User: What surface does this nanobody cover on its target, the bacterial ribonuclease VapC?

Target: MVIDTSALVAILTDEPDAELLEGAVADDPVRTMSTASYLETAIVIESRFGEPGGRELDLWLHRASVALVAVDADQADAARLAYRRYGKGRHRAGLNYGDCFSYALAKVSGQPLLFKGEAFRLTDVAAVH

Starting nanobody: QVQLQESGGGLVQAGGSLRLSCAASAAITDDMVFGWYRQAPGKERAAAAAAIYRNRTFAADSVKGRFTISRDNAKNTVYLQMNSLKPEDTAVYYCAAWEDIWSDEVYWGQGTQVTVSS

Expert: It covers two mostly helical stretches of the target, Thr5 to Pro16 and Val44 to Glu56. These present hydrophobic Val9, Val44 and Phe49 among charged residues such as Asp14, Glu15, Arg48 and Glu56. Numbering runs sequentially along each chain, without an antibody scheme. Every structure and binding outcome here is computed, not measured.

User: What does I101Y do in the binder's CDR3?

Expert: Predicted affinity falls sharply. Ile101 lies against the target's Val9, Val44 and Phe49, and its backbone hydrogen-bonds to target Arg48. Tyrosine may be too bulky there, but the variant has no reliable pose to confirm that. The starting design remains the parent sequence, the best so far, on which each trial builds.

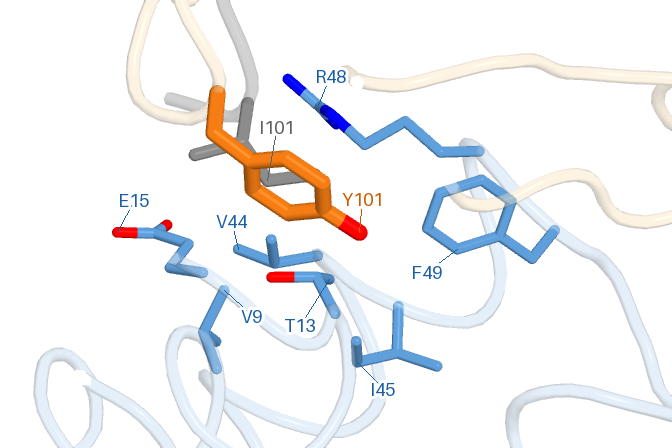
I101Y near target Val9, Val44, Arg48 and Phe49, with the old side chain gray, the new one orange and target residues blue. Each close-up shows one of several predicted models, with close polar atoms joined by dashes; the text counts only contacts that most of the models share.

User: And R56Y, in CDR2?

Expert: It is expected to reduce affinity. Binder Arg56 forms a salt bridge with target Glu56, hydrogen-bonds to the target's Leu12 backbone and touches its Thr13 and Asp14. Tyrosine meets Thr13 and Phe49 and hydrogen-bonds to Glu56, which apparently cannot replace the salt bridge and backbone bond.

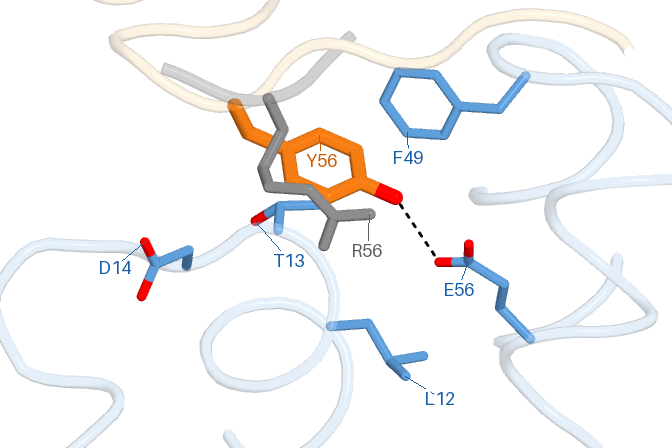
R56Y with target Leu12, Thr13, Asp14, Phe49 and Glu56.

User: How does Y53R fare in the same loop?

Expert: Predicted affinity is lower. Tyr53 rests against the target's Thr13, Glu15 and Phe49 and hydrogen-bonds to Glu15. Arginine keeps those neighbors, bonding to Thr13 and pairing with Glu15, but binder Arg56 loses its hold on target Leu12 and Asp14. That disturbance may outweigh the new salt bridge.

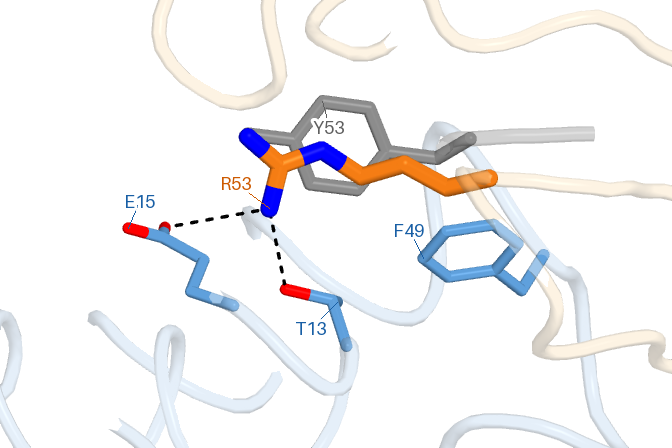
Y53R beside target Thr13, Glu15 and Phe49.

User: What about R54K next door?

Expert: Predicted affinity is about the same. Lysine keeps the positive charge and touches target Glu15 as arginine does. The parent sequence stays as it is.

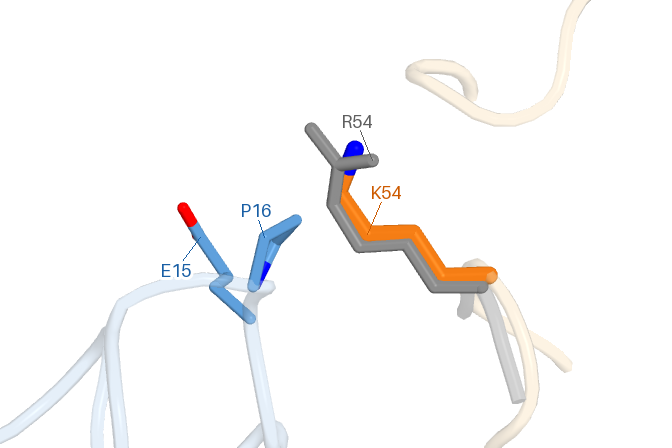
R54K with target Glu15 and Pro16.

User: And R54I?

Expert: Predicted affinity is essentially unchanged, and the change is not kept. Isoleucine also touches target Glu15, though binder Arg56 slips off target Asp14. This suggests that position 54 does not need a charge.

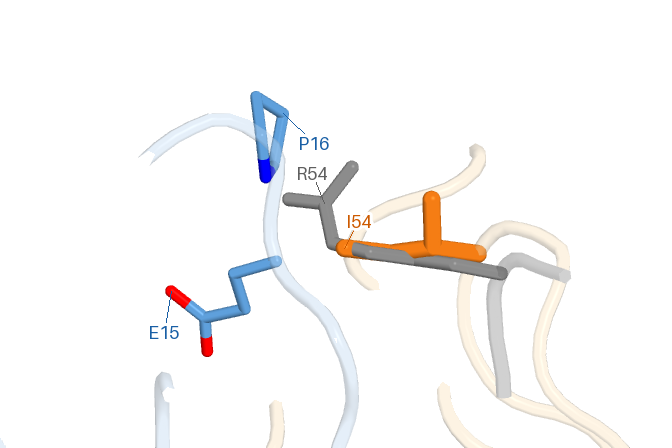
R54I with target Glu15 and Pro16.

User: What happens with D100E in CDR3?

Expert: It brings a predicted gain and joins the parent sequence. Both acids only graze target Arg48, while binder Trp98 gains contact with target Ser47. The longer side chain may adjust the loop, but its own contacts do not explain the result.

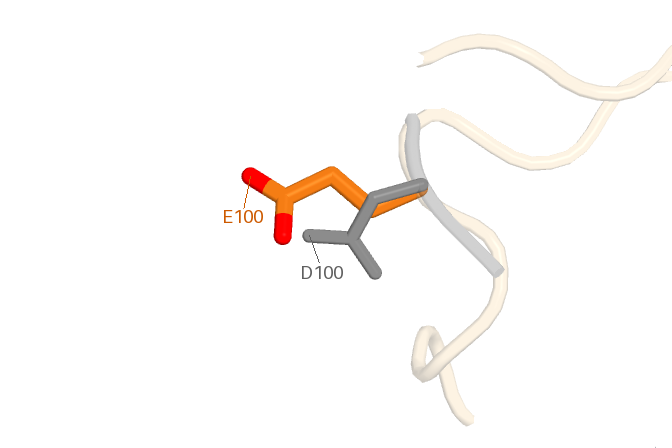
D100E, with no target residue near enough to draw.

User: What about Y53L, F58P and W102Q together?

Expert: They are predicted to destabilize the complex greatly, and no dependable pose emerges. In the parent sequence, Tyr53 bonds to target Glu15, Phe58 in CDR2 touches target Phe49 and Gly53, and Trp102 in CDR3 covers target Thr5, Ser6, Val9 and Val44. Removing these rings probably strips away much of the packing, though no single change can be blamed.

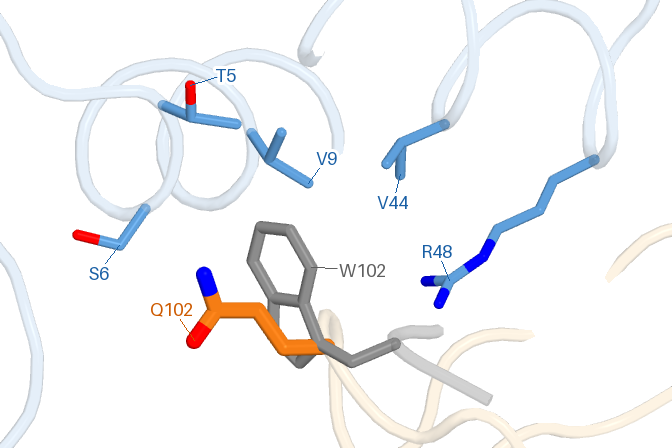
W102Q near target Thr5, Ser6, Val9, Val44 and Arg48.

User: How about F58W?

Expert: Predicted affinity rises, so Trp58 is carried forward. Phenylalanine touches the target's Phe49 and Gly53, whereas tryptophan touches Phe49 and Thr13. The larger ring plausibly bridges the two stretches of the target better.

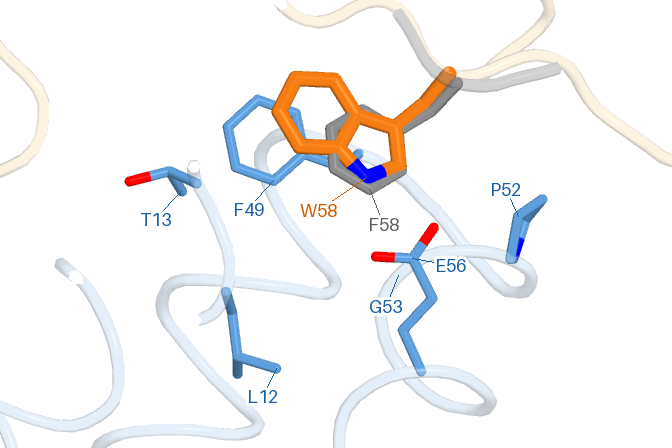
F58W among target Leu12, Thr13, Phe49, Pro52, Gly53 and Glu56.

User: What do R54L, A59Y and V106A do together?

Expert: They are expected to enhance affinity, and all enter the parent sequence. Leu54 still touches target Glu15, without the salt bridge that Arg54 makes by this stage. Position 59 in CDR2 only brushes target Pro52 either way, and position 106 in CDR3 has no lasting target contact. Framework Tyr37 loses its bond to the backbone of target Ser47. These contacts do not account for the gain, and the credit cannot be divided.

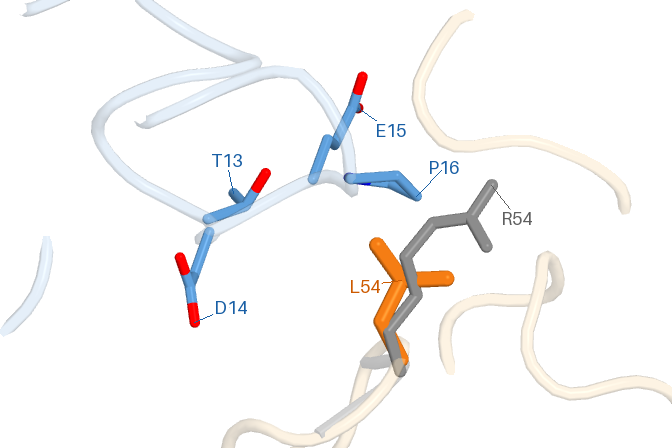
R54L beside target Thr13, Asp14, Glu15 and Pro16.

User: And R56A with W102V and S103D?

Expert: The predicted loss is large, and the variant cannot be placed with confidence. Alanine cannot supply the salt bridge to target Glu56, and valine offers far less surface than Trp102 to target Val9 and Val44. Ser103 in CDR3, whose backbone bonds to target Arg48, changes too, so the cause is not isolated.

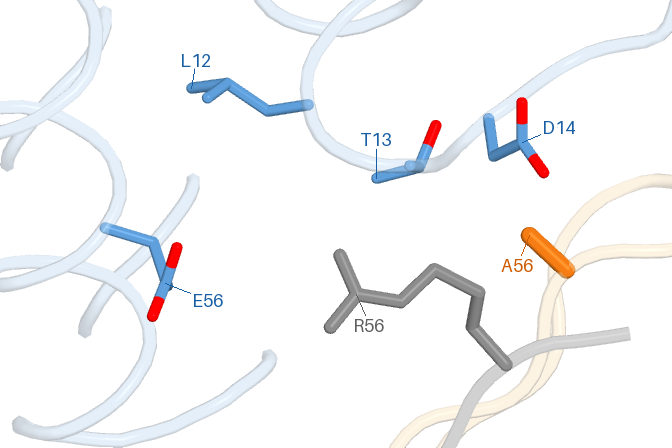
R56A with target Leu12, Thr13, Asp14 and Glu56.

User: What does R56D do alone?

Expert: Predicted affinity is far lower. Arginine's bonds to target Leu12 and Glu56 disappear, and aspartate puts a negative charge near target Asp14. Repulsion likely adds to the cost, despite a new hydrogen bond from binder Trp58 to target Glu56.

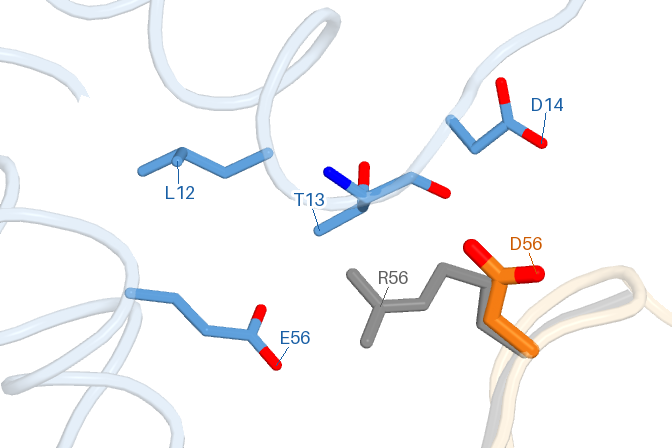
R56D with target Leu12, Thr13, Asp14 and Glu56.

User: How does the trial of A51V, W58Y and S103E go?

Expert: Predicted affinity falls steeply. In CDR2, Ala51 touches target Phe49, and valine reaches Arg48 as well, while binder Val33 loses Phe49. Tyr58 keeps target Phe49 but gives up Thr13, and Glu103 retains the backbone bond to Arg48. Crowding around Phe49 or the smaller ring at 58 could contribute, but the trial cannot separate the changes.

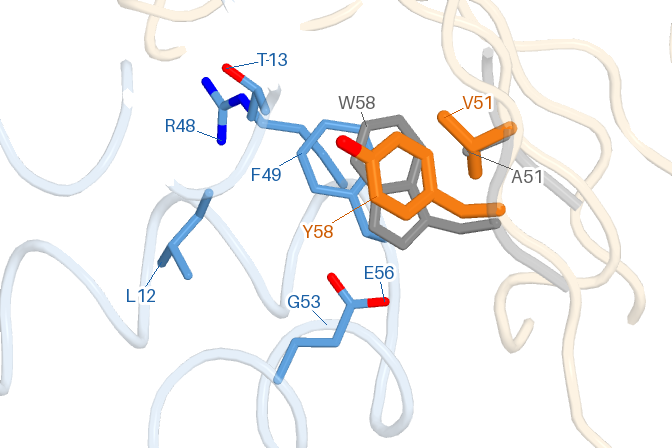
W58Y and A51V near target Thr13, Arg48 and Phe49.

User: What about R56K?

Expert: Predicted affinity holds roughly level, and the parent sequence keeps arginine. Lysine reproduces its contacts with target Leu12, Thr13, Asp14 and Glu56, salt bridge included. A long, positively charged side chain seems to be what this acidic spot favors.

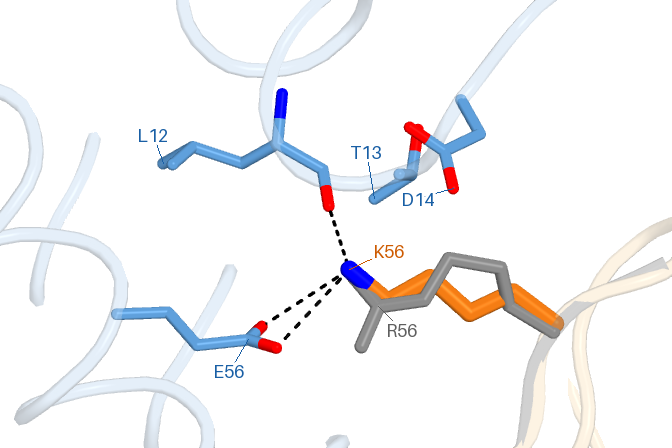
R56K with target Leu12, Thr13, Asp14 and Glu56.

User: And I101P?

Expert: This is predicted to destabilize the complex. Proline keeps target Val9 and the backbone bond to Arg48, but loses isoleucine's contact with Val44 and Phe49, probably leaving the hydrophobic patch underfilled. Binder Asp61 also comes near the like charge of target Glu51.

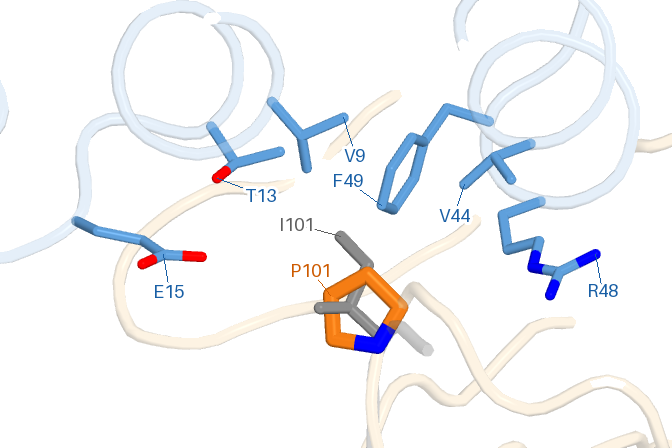
I101P near target Val9, Val44, Arg48 and Phe49.

User: What does W58Q do?

Expert: It is expected to reduce affinity greatly. Glutamine touches the target's Phe49 and Pro52 but loses tryptophan's contact with Thr13, and binder Arg56 parts from target Asp14. A flexible polar side chain appears a poor substitute for a broad ring here.

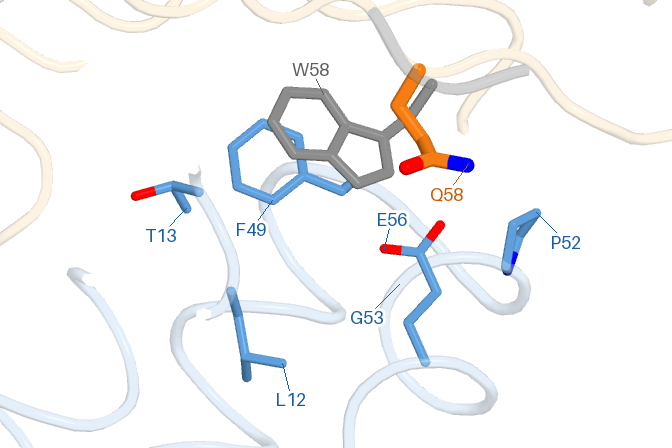
W58Q near target Thr13, Phe49 and Pro52.

User: How about R56W?

Expert: Predicted affinity is much lower, with no trustworthy pose to inspect. Tryptophan cannot make arginine's salt bridge to target Glu56, and its rigid bulk may fit poorly beside target Leu12 and Asp14.

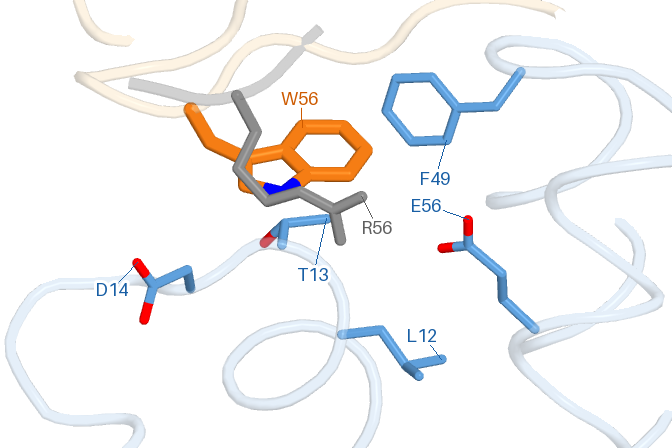
R56W with target Leu12, Thr13, Asp14, Phe49 and Glu56.

User: What about L54Y, R56N and Y59F together?

Expert: The result is a predicted loss. Tyr54 adds target Pro16 to leucine's contact with Glu15, and position 59 still just skims target Pro52. Asn56 hardly reaches target Leu12, Thr13 and Asp14 and lacks the salt bridge. That is a plausible cause given the single changes at 56, though it is not isolated here.

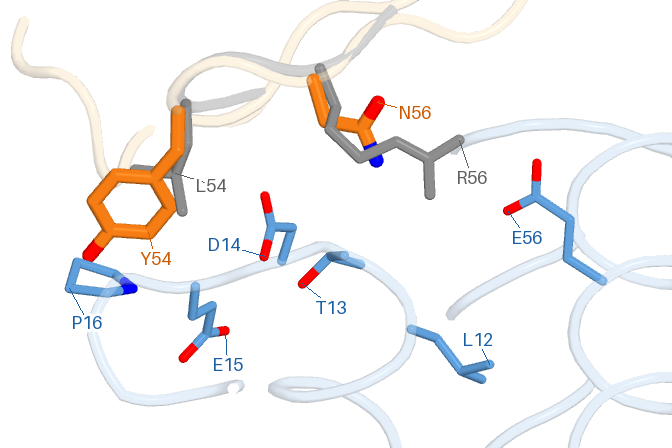
R56N and L54Y near target Leu12 through Pro16 and Glu56.

User: And A51K, Y53W and I101P?

Expert: Predicted affinity falls a long way, and the pose is uncertain. Binder Ala51, Tyr53 and Ile101 all touch target Phe49 in the parent sequence. I101P is unfavorable alone, and larger side chains at 51 and 53 may add crowding.

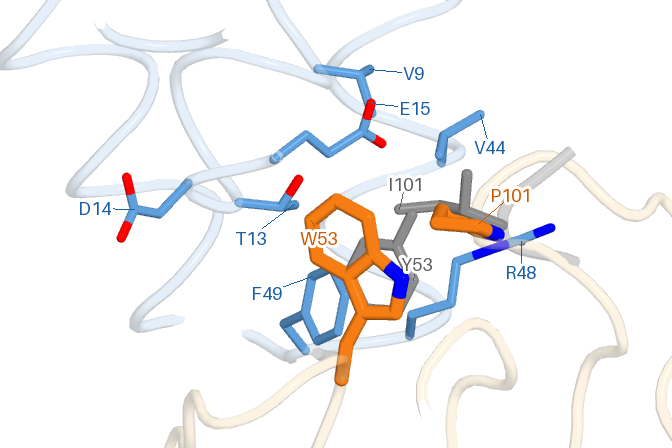
I101P and Y53W laid onto the parent sequence's pose, near target Val9, Thr13, Glu15, Val44 and Phe49.

User: Which design comes out best overall?

Expert: The one carrying R54L, F58W, A59Y, D100E and V106A. Its predicted affinity is far higher than the starting design's, and its interface is modeled with confidence.

Final nanobody: QVQLQESGGGLVQAGGSLRLSCAASAAITDDMVFGWYRQAPGKERAAAAAAIYLNRTWYADSVKGRFTISRDNAKNTVYLQMNSLKPEDTAVYYCAAWEEIWSDEAYWGQGTQVTVSS

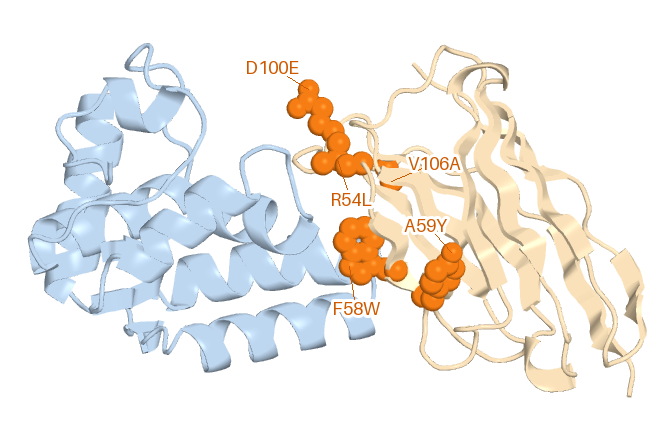
The final complex, with the target pale blue, the binder pale orange and side chains that differ from the start as orange spheres.

User: What does this target want from a binder?

Expert: The predictions favor close hydrophobic cover of the target's Val9, Val44 and Phe49. Isoleucine suits binder position 101 better than tyrosine or proline, and tryptophan at 58, spanning target Thr13 and Phe49, does better than phenylalanine or glutamine. Tyrosine at 53 combines ring packing with a hydrogen bond to target Glu15 and is preferred to arginine. The binder's large Trp102 and small Ala51 look worth keeping, although they change only in combinations.

At binder position 56, they favor arginine or lysine, reaching both target Glu56 and the Leu12 backbone. Acidic and aromatic replacements there are best avoided. The modeled interface also holds target Arg48 through the backbones of binder Ile101 and Ser103, and pairs binder Asp61 with target Arg55.

There is more freedom at the edges. Binder position 54 accepts positive or aliphatic side chains, while Glu100 and the combination of Leu54, Tyr59 and Ala106 are favored for reasons the contacts leave unclear.